The starting design is an antibody Fv whose VH sits mainly against loops of the target, a GIY-YIG domain-containing protein, while its VL covers a helical stretch rich in positive charge.

Target: MANLHYFYVLLCRDQSLYGGYTTDLKRREQEHNKGIGAKYTRAQARRPVKLIYAECFETRSDAMRAEALFKQQTRAQKDQYLANQGVRVPYDRRYRSVMIDKRGAGDESTE

Starting design: VH: QITLKESGPTLVKPTQTLTLTCTFSGFSLATSYGLYSWIRQPPGKALEWLASIDWDDEKDYNPSLKSRLTVTKDTSKNQVVLTMTNMDPVDTATYYCARFDPGGFAYWGQGTLVTVSS VL: DIQMTQSPSSLSTSVGDRVTITCRASQDIDEFLAWYQQKPGKAPKLLIYDADTLQSGVASRFSGSGSGTDFTFTISSLQPEDVATYFCQQAFSPPFTFGQGTKLEIK

Modelled complex:
């Protein structure tokens, strides 16, 4: 059936950024916080993490392309990208995570 | 423009309690995600991490000193406070506050020398 | 606790020489190792984090490598301003622990 596909961004305890792919944001955030998510978050200095941003896609390939593009960026480029998507930068605990729905964006666009 | 500054007594007698304050400028503790730490260095010796506190008030303490240490955060004053009980001459050191940025301690205060002597 | 052992404890060499300092962790810390420079009377300065990533504003003659338990710090061409003590720090888990340092001098 239709699994949702997410590109997501975590803010780590040490203020580093991690971009990833998942079909279940809550489960994946919990895995990172347990130290079983990714090599990057195995260090205890990077935990706990906070999910601050996600993009939802209809396909795995679109979500993974978004992840790959994000991972190629410098920190300054990552900050600017997230700010352009509505994330408060400098990152601010008072604001909720930003969720962007990109499902059907191509169908609704005249471009 | 991020700065950290340690303040507190420079001379403490054995058995007394040391209270050190780190004041942050250039960002807000109330709204930031960060890991804030105390680290000391006895003259001519290695750095020793003491304690850390993060944005969510989660604390870590050096196990060898845990019974003597308390770290707290006062977001209204933009400060992190270290308390260390039962000071001894071996605790004579320069005490630093630092912020752990991605991968390491990228921001340090200038340090304050605390001498423990009768 | 994760013990960090540096070698050598001191080093005397000439301007322009390549400098190599090693750091060994008592257990696997992946790549979570930082290198610092400290001059007398000053706070440490972060040079390298995640074993091989150069901190912003740090000269490109500094580099690091390694993973797991064995790490290397290199100055490709020693400059007079590089006289300092250098030390590693594991950033994997509390208690965060530092190497004892390597005092670098110019002949």
């Amino acid at each position: 059936m239709a699994n949702l596909h997410y590109f997501y961004v975590l803010l780590c305890r040490d203020q580093s950024l991690y971009g990833g792919y998942t079909t279940d944001l809550k489960r994946r955030e919990q895995e990172h916080n347990k130290g079983i998510g990714a090599k990057y978050t195995r260090a205890q200095a990077r935990r706990p993490v906070k999910l601050i941003y996600a993009e939802c896609f209809e396909t795995r390939s679109d979500a993974m392309r978004a992840e790959a593009l994000f991972k190629q960026q410098t920190r300054a480029q990552k900050d600017q990208y997230l700010a352009n998507q509505g994330v408060r930068v400098p990152y601010d605990r008072r604001y909720r995570s930003v969720m962007i729905d990109k499902r059907g964006a191509g169908d609704e666009s005249t471009e | 423009q991020i700065t950290l500054k340690e303040s507190g007594p420079t001379l403490v007698k054995p058995t007394q309690t040391l209270t050190l304050t780190c004041t942050f400028s250039g960002f807000s503790l109330a709204t930031s995600y960060g890991l804030y730490s105390w680290i000391r260095q006895p003259p001519g010796k290695a750095l020793e991490w003491l304690a850390s506190i993060d944005w969510d008030d989660e604390k870590d303490y050096n196990p060898s000193l845990k019974s003597r240490l308390t770290v707290t955060k006062d977001t209204s004053k933009n400060q992190v406070v270290l308390t260390m009980t039962n000071m001894d001459p071996v605790d004579t050191a320069t005490y630093y506050c630092a912020r752990f940025d991605p991968g390491g301690f990228a921001y340090w205060g200038q340090g304050t020398l605390v001498t423990v002597s009768s | 606790d994760i013990q960090m052992t540096q070698s050598p404890s001191s080093l005397s060499t000439s301007v322009g020489d390549r400098v190599t300092i090693t750091c060994r962790a008592s257990q696997d810390i992946d790549e979570f190792l930082a290198w610092y420079q400290q001059k007398p009377g000053k706070a440490p300065k972060l040079l390298i984090y995640d074993a091989d990533t150069l901190q912003s504003g740090v000269a490109s003659r500094f580099s690091g490598s390694g993973s797991g338990t064995d790490f290397t710090f290199t100055i490709s061409s020693l400059q007079p301003e590089d006289v300092a003590t250098y030390f590693c720090q594991q950033a994997f888990s509390p208690p965060f622990t530092f190497g004892q340092g390597t005092k670098l001098e110019i002949k």

All structures and binding outcomes here are computed predictions, not measurements. Binder residues are marked VH or VL and numbered sequentially along each chain; unmarked residues belong to the target.

## Step 1: VH 33, VL 31 and 93

Might mutating VH tyrosine 33 to phenylalanine, VL glutamate 31 to asparagine and VL serine 93 to phenylalanine make binding poorer?

Yes, poorer binding is expected, so the start remains the running best. Originally, VH Tyr33 nestles among Leu11, Lys50, Tyr91, Asp92 and Arg93, VL Glu31 pairs with Lys39, and VL Ser93 touches Gln44. The variant cannot be placed reliably, leaving the cause open.

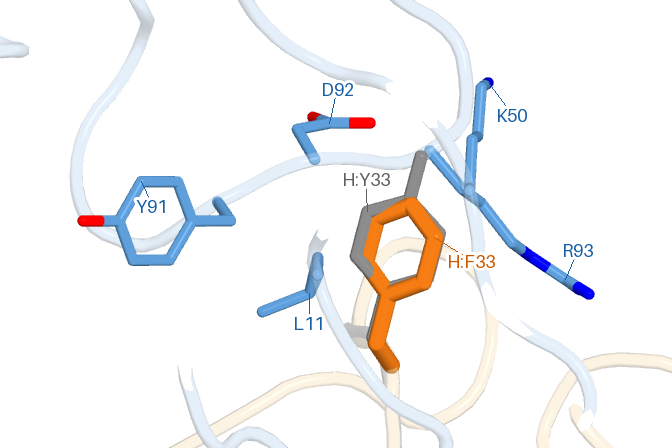
VH tyrosine 33 to phenylalanine, old side chain gray and new orange, with target Leu11, Lys50, Tyr91, Asp92 and Arg93 in blue. Each close-up shows one of several predicted models, with close polar atoms joined by dashes; the text follows the consensus of the predictions, so the two can differ.

## Step 2: VH 100

Does VH phenylalanine 100 to tyrosine strengthen the hold on the target?

Yes, it strengthens predicted binding and is carried forward. Both rings rest against Asp14 and Ala45. The added hydroxyl may suit the polar surroundings of Asp14, but the unchanged contacts do not explain the gain.

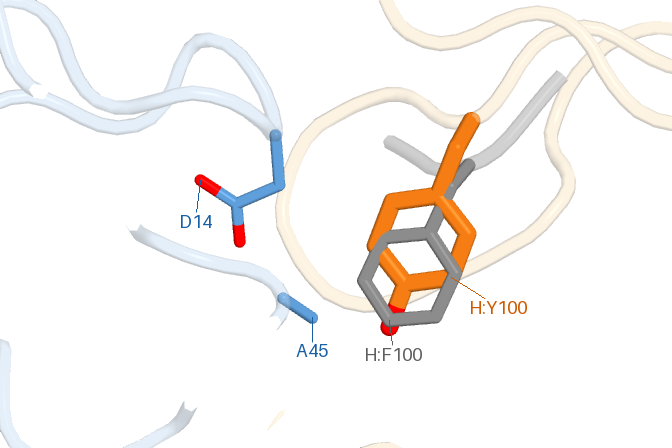
VH phenylalanine 100 to tyrosine, beside Asp14 and Ala45.

## Step 3: VL 30

What does VL aspartate 30 to glycine do to binding strength?

Predicted strength decreases, and the aspartate stays. It lies against Lys39 and forms a salt bridge with Arg42, whereas glycine only grazes Arg42. This basic patch probably favors a negative side chain.

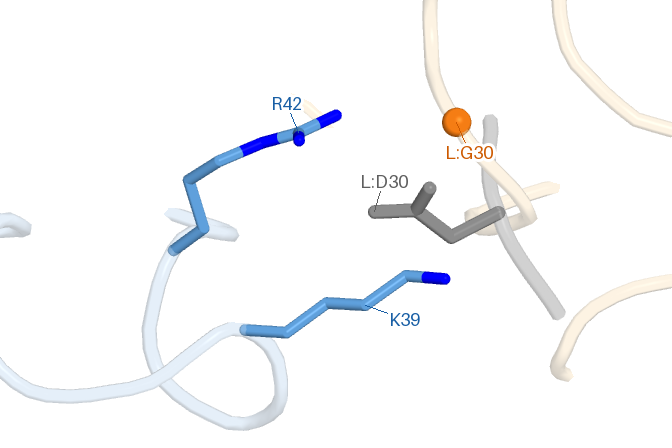
VL aspartate 30 to glycine, beside Lys39 and Arg42.

## Step 4: VH 55 and 102, VL 94

Do VH tryptophan 55 to leucine, VH proline 102 to histidine and VL proline 94 to glutamine improve, impair or maintain binding?

They likely impair it, by prediction, and are dropped. VH His102 gains hydrogen bonds to Asp14 and Arg75, and VL Gln94 bonds to Gln44. However, VH Leu55, despite a backbone bond to Arg94, loses tryptophan's packing against Arg13, Pro48 and Arg93, and VH Ala30 and Thr31 lose their bonds to Arg93. Removing the broad ring may outweigh the gains.

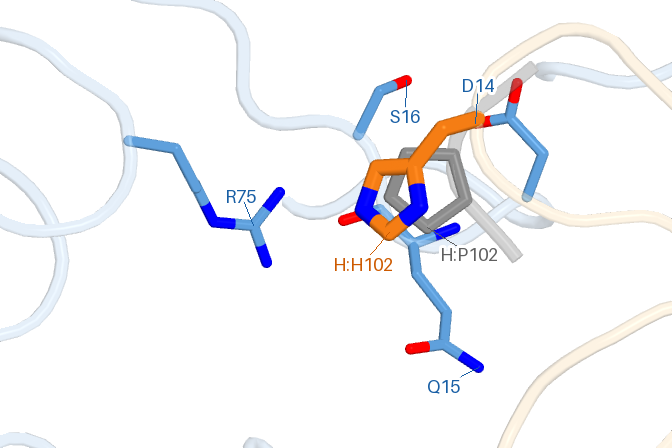
VH proline 102 to histidine, with Asp14, Gln15, Ser16 and Arg75.

## Step 5: VH 35 and 101

Are VH leucine 35 to phenylalanine and VH aspartate 101 to glutamate deleterious to binding?

Yes, the pair is predicted to be deleterious and is discarded. VH Phe35 reaches Ala45 as well as Arg13, but VH Trp55 loses Arg13, perhaps through crowding. The longer VH Glu101 gives up aspartate's hydrogen bond to Gln15.

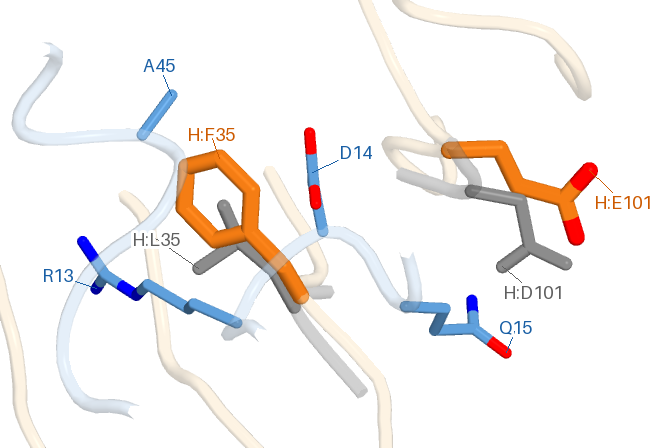
VH leucine 35 to phenylalanine and aspartate 101 to glutamate, near Arg13, Gln15 and Ala45.

## Step 6: VH 101 and 102, VL 32

Might VH aspartate 101 to tyrosine, VH proline 102 to arginine and VL phenylalanine 32 to histidine weaken binding?

No; this variant is expected to bind better and becomes the running best. VH Tyr101 trades a hydrogen bond to Gln15 for packing. Where proline touched Gln15 and Ser16, VH Arg102 leans on Arg75 despite their like charges and bonds backbone to backbone with Asp14, plausibly using the amide hydrogen proline lacks. VL His32 keeps Tyr40 and Ala43, loses Arg46 and hydrogen-bonds to the Lys39 backbone. No mutation can be credited alone.

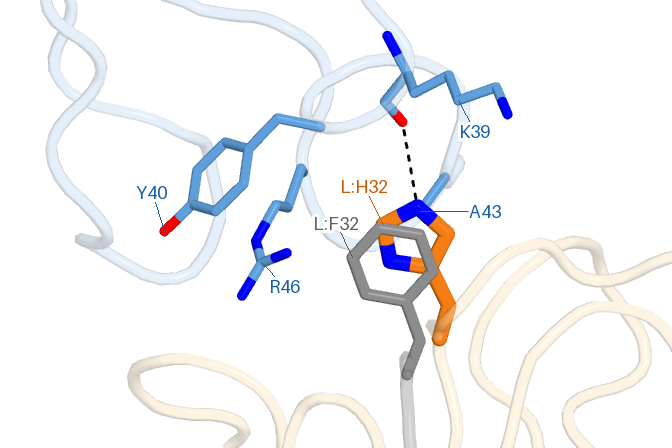
VL phenylalanine 32 to histidine, among Lys39, Tyr40, Ala43 and Arg46.

## Step 7: VH 101, VL 32 and 92

Do VH tyrosine 101 to glutamine, VL histidine 32 to phenylalanine and VL phenylalanine 92 to tyrosine tighten the grip?

No, modelled binding gets much weaker, and none is kept. VH Gln101 scarcely reaches Gln15, VL Phe32 loses Tyr40 and the Lys39 backbone bond, and VL Tyr92 retains Arg42 and Gln44 but loses Ala43. Contacts gained elsewhere apparently cannot compensate.

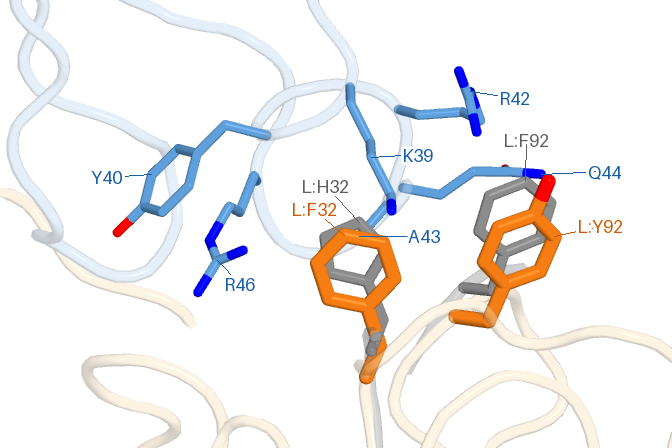
VL histidine 32 to phenylalanine and phenylalanine 92 to tyrosine, near Lys39, Tyr40, Arg42 and Ala43.

## Step 8: VH 32 and 101, VL 30

How do VH serine 32 to histidine, VH tyrosine 101 to arginine and VL aspartate 30 to asparagine affect binding strength?

Computed strength falls sharply, so the running best stands. VH Ser32 has little contact to lose, but the other mutations remove the ring against Gln15 and the charge paired with Arg42. Extra positive charge may suit this basic surface poorly, though no dependable structure shows it.

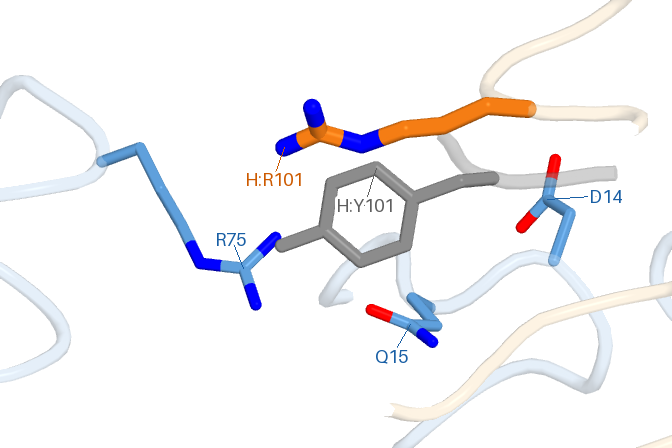
VH tyrosine 101 to arginine, with Asp14, Gln15 and Arg75.

## Step 9: VH 55 and 102, VL 92

Would VH tryptophan 55 to tyrosine, VH arginine 102 to aspartate and VL phenylalanine 92 to tyrosine improve, impair or maintain binding?

Impairment is predicted, and they are set aside. VH Asp102 keeps the Asp14 bond and makes a salt bridge with Arg75. Yet VH Tyr55 lets go of Arg13 and Arg93, and VL Tyr92 again loses Ala43. Better charge pairing seems insufficient to repay the lost packing.

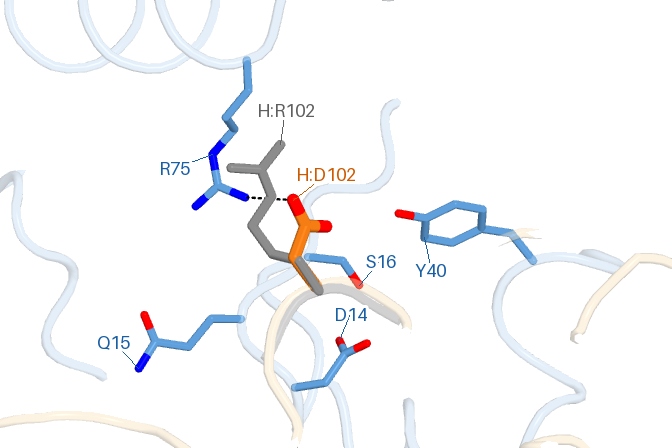
VH arginine 102 to aspartate, near Asp14, Ser16 and Arg75.

## Step 10: VH 34, 100 and 101

Do VH glycine 34 to tyrosine, VH tyrosine 100 to valine and VH tyrosine 101 to glutamine harm binding?

Yes, severe harm is predicted, and they are rejected. The rings against Asp14, Ala45 and Gln15 disappear, while bulk replaces a glycine that skims Arg13 and Gln15. Lost packing or crowding could be responsible, but the variant's placement is too uncertain to tell.

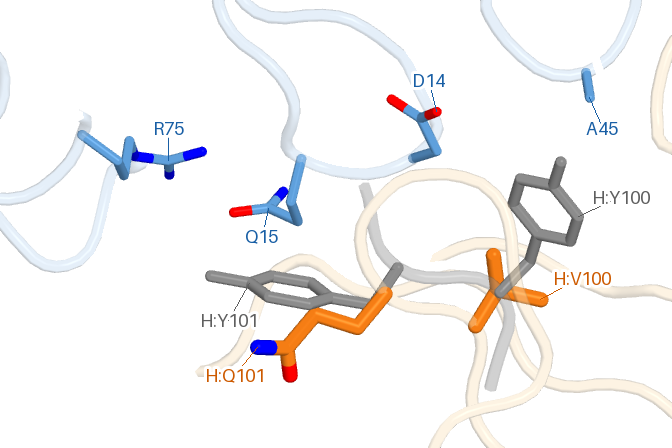
VH tyrosine 100 to valine and tyrosine 101 to glutamine, near Asp14, Gln15 and Ala45.

## Step 11: VH 60, VL 94

Might a variant with VH aspartate 60 to asparagine and VL proline 94 to threonine bind more poorly?

No; better binding is expected, and both join the running best. VH Asn60 holds Arg13 by a hydrogen bond instead of a salt bridge. VL Thr94 replaces proline's packing against Gln44 with backbone and side-chain hydrogen bonds, and VL Ala91 gains a backbone bond to Ala45. That network may explain the gain, though neither mutation is tested alone.

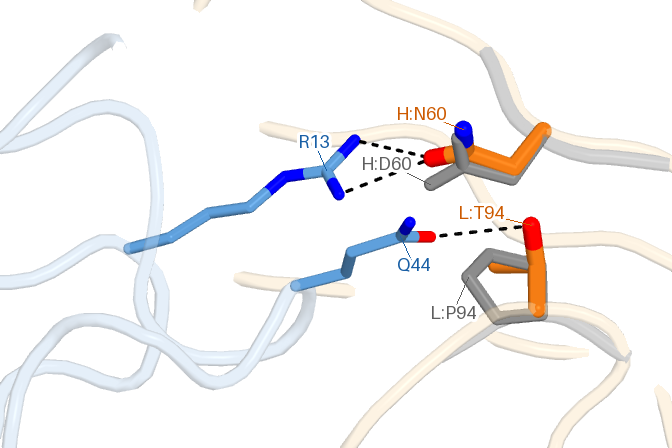
VL proline 94 to threonine and VH aspartate 60 to asparagine, with Gln44 and Arg13.

## Step 12: VH 33 and 100

Do VH tyrosine 33 to phenylalanine and VH tyrosine 100 to threonine strengthen the hold?

No, predicted binding weakens, and both tyrosines stay. VH Phe33 keeps most of its packing but loses Gln15 and the hydrogen bond to Lys50, which presumably needs the hydroxyl. The smaller VH Thr100 touches Asp14 but no longer Ala45.

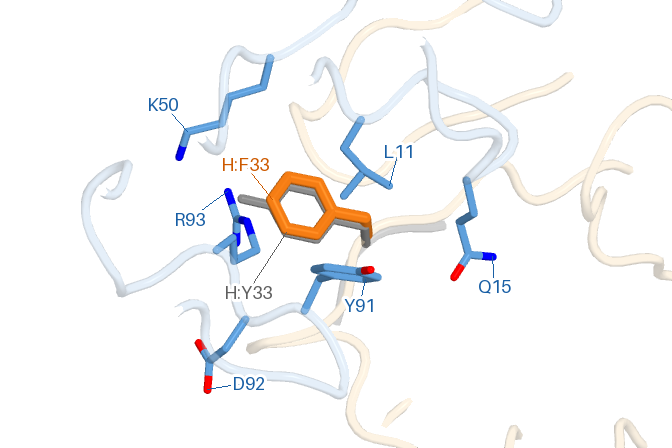
VH tyrosine 33 to phenylalanine, near Gln15, Lys50, Tyr91 and Arg93.

## Step 13: VH 59 and 102

What is the impact of VH lysine 59 to arginine and VH arginine 102 to asparagine?

Computed binding strength is about the same, so the running best is unchanged. VH position 59 hardly engages the target either way. VH Asn102 swaps Arg75 for Ser16 and preserves the Asp14 backbone bond, suggesting some freedom in this side chain.

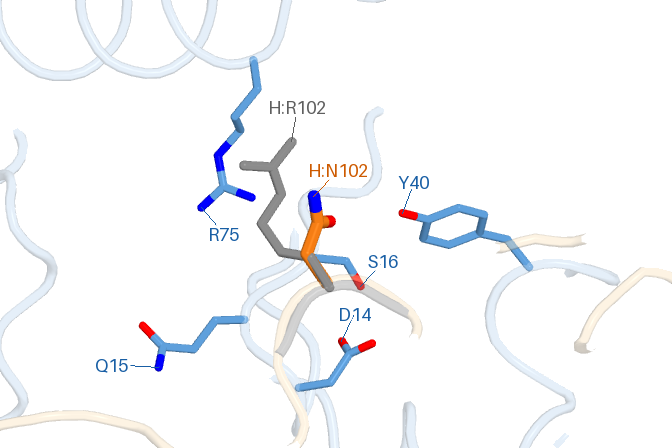
VH arginine 102 to asparagine, near Asp14, Ser16 and Arg75.

## Step 14: VL 50 and 93

Should VL aspartate 50 to glycine and VL serine 93 to glycine improve, impair or maintain binding?

They are expected to impair it and are not kept. VL Gly50 forfeits the salt bridge to Arg46. VL Gly93 only brushes Gln44, where serine packed, and VL Thr94 loses its backbone bond there, perhaps because the loop loosens.

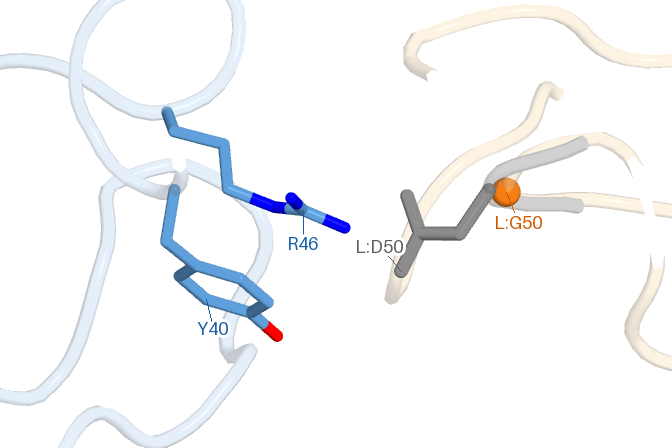
VL aspartate 50 to glycine, beside Tyr40 and Arg46.

## Step 15: VH 34 and 54

Are VH glycine 34 to phenylalanine and VH aspartate 54 to threonine deleterious?

Yes, predicted binding is far worse, and both are dropped. Threonine cannot reproduce the salt bridge from VH Asp54 to Arg13, and a ring replacing glycine may crowd the same area. Without a trustworthy structure, the cause remains uncertain.

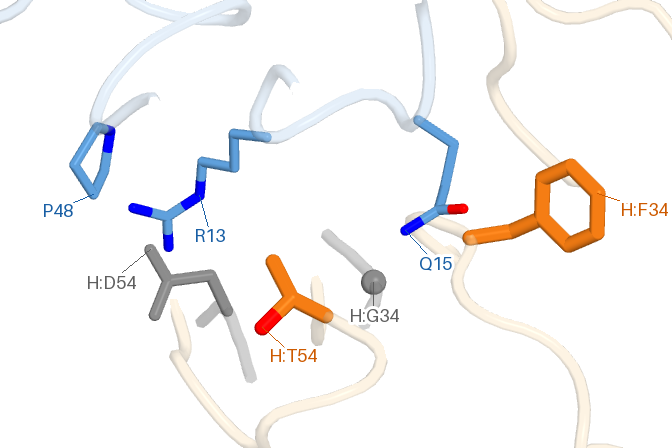
VH aspartate 54 to threonine and glycine 34 to phenylalanine, with Arg13, Gln15 and Pro48.

## What do the predictions favor?

The best design comes from step 11 and is predicted to bind far better than the start. It carries VH Asn60, Tyr100, Tyr101 and Arg102, with VL His32 and Thr94.

Final design: VH: QITLKESGPTLVKPTQTLTLTCTFSGFSLATSYGLYSWIRQPPGKALEWLASIDWDDEKNYNPSLKSRLTVTKDTSKNQVVLTMTNMDPVDTATYYCARYYRGGFAYWGQGTLVTVSS VL: DIQMTQSPSSLSTSVGDRVTITCRASQDIDEHLAWYQQKPGKAPKLLIYDADTLQSGVASRFSGSGSGTDFTFTISSLQPEDVATYFCQQAFSTPFTFGQGTKLEIK

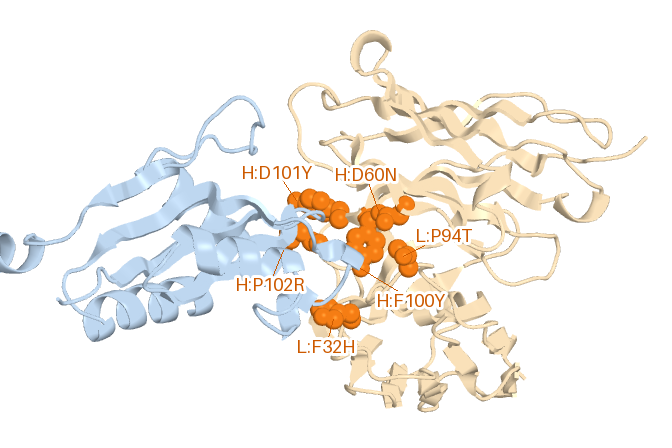
The final complex, target pale blue and binder pale orange, with mutated side chains as orange spheres.

In VH, the predictions favor aromatic packing: Tyr33 and Trp55 against target Arg93, Tyr100 across target Asp14 and Ala45, and Tyr101 on target Gln15. They also favor aspartates facing arginines, with VH Asp54 at Arg13, VL Asp30 at Arg42 and VL Asp50 at Arg46. The helical stretch appears to suit hydrogen bonding from VL His32 and Thr94, alongside packing from VL Phe92. VH position 102 accepts arginine or asparagine, both bonding to Asp14 through the backbone.

Only VH Tyr100 and VL Asp30 are supported by single mutations; the rest is inferred from combinations. On that evidence, the predictions disfavor shrinking the interface rings, removing those aspartates, and introducing tyrosine at VL 92 or bulk at VH Gly34.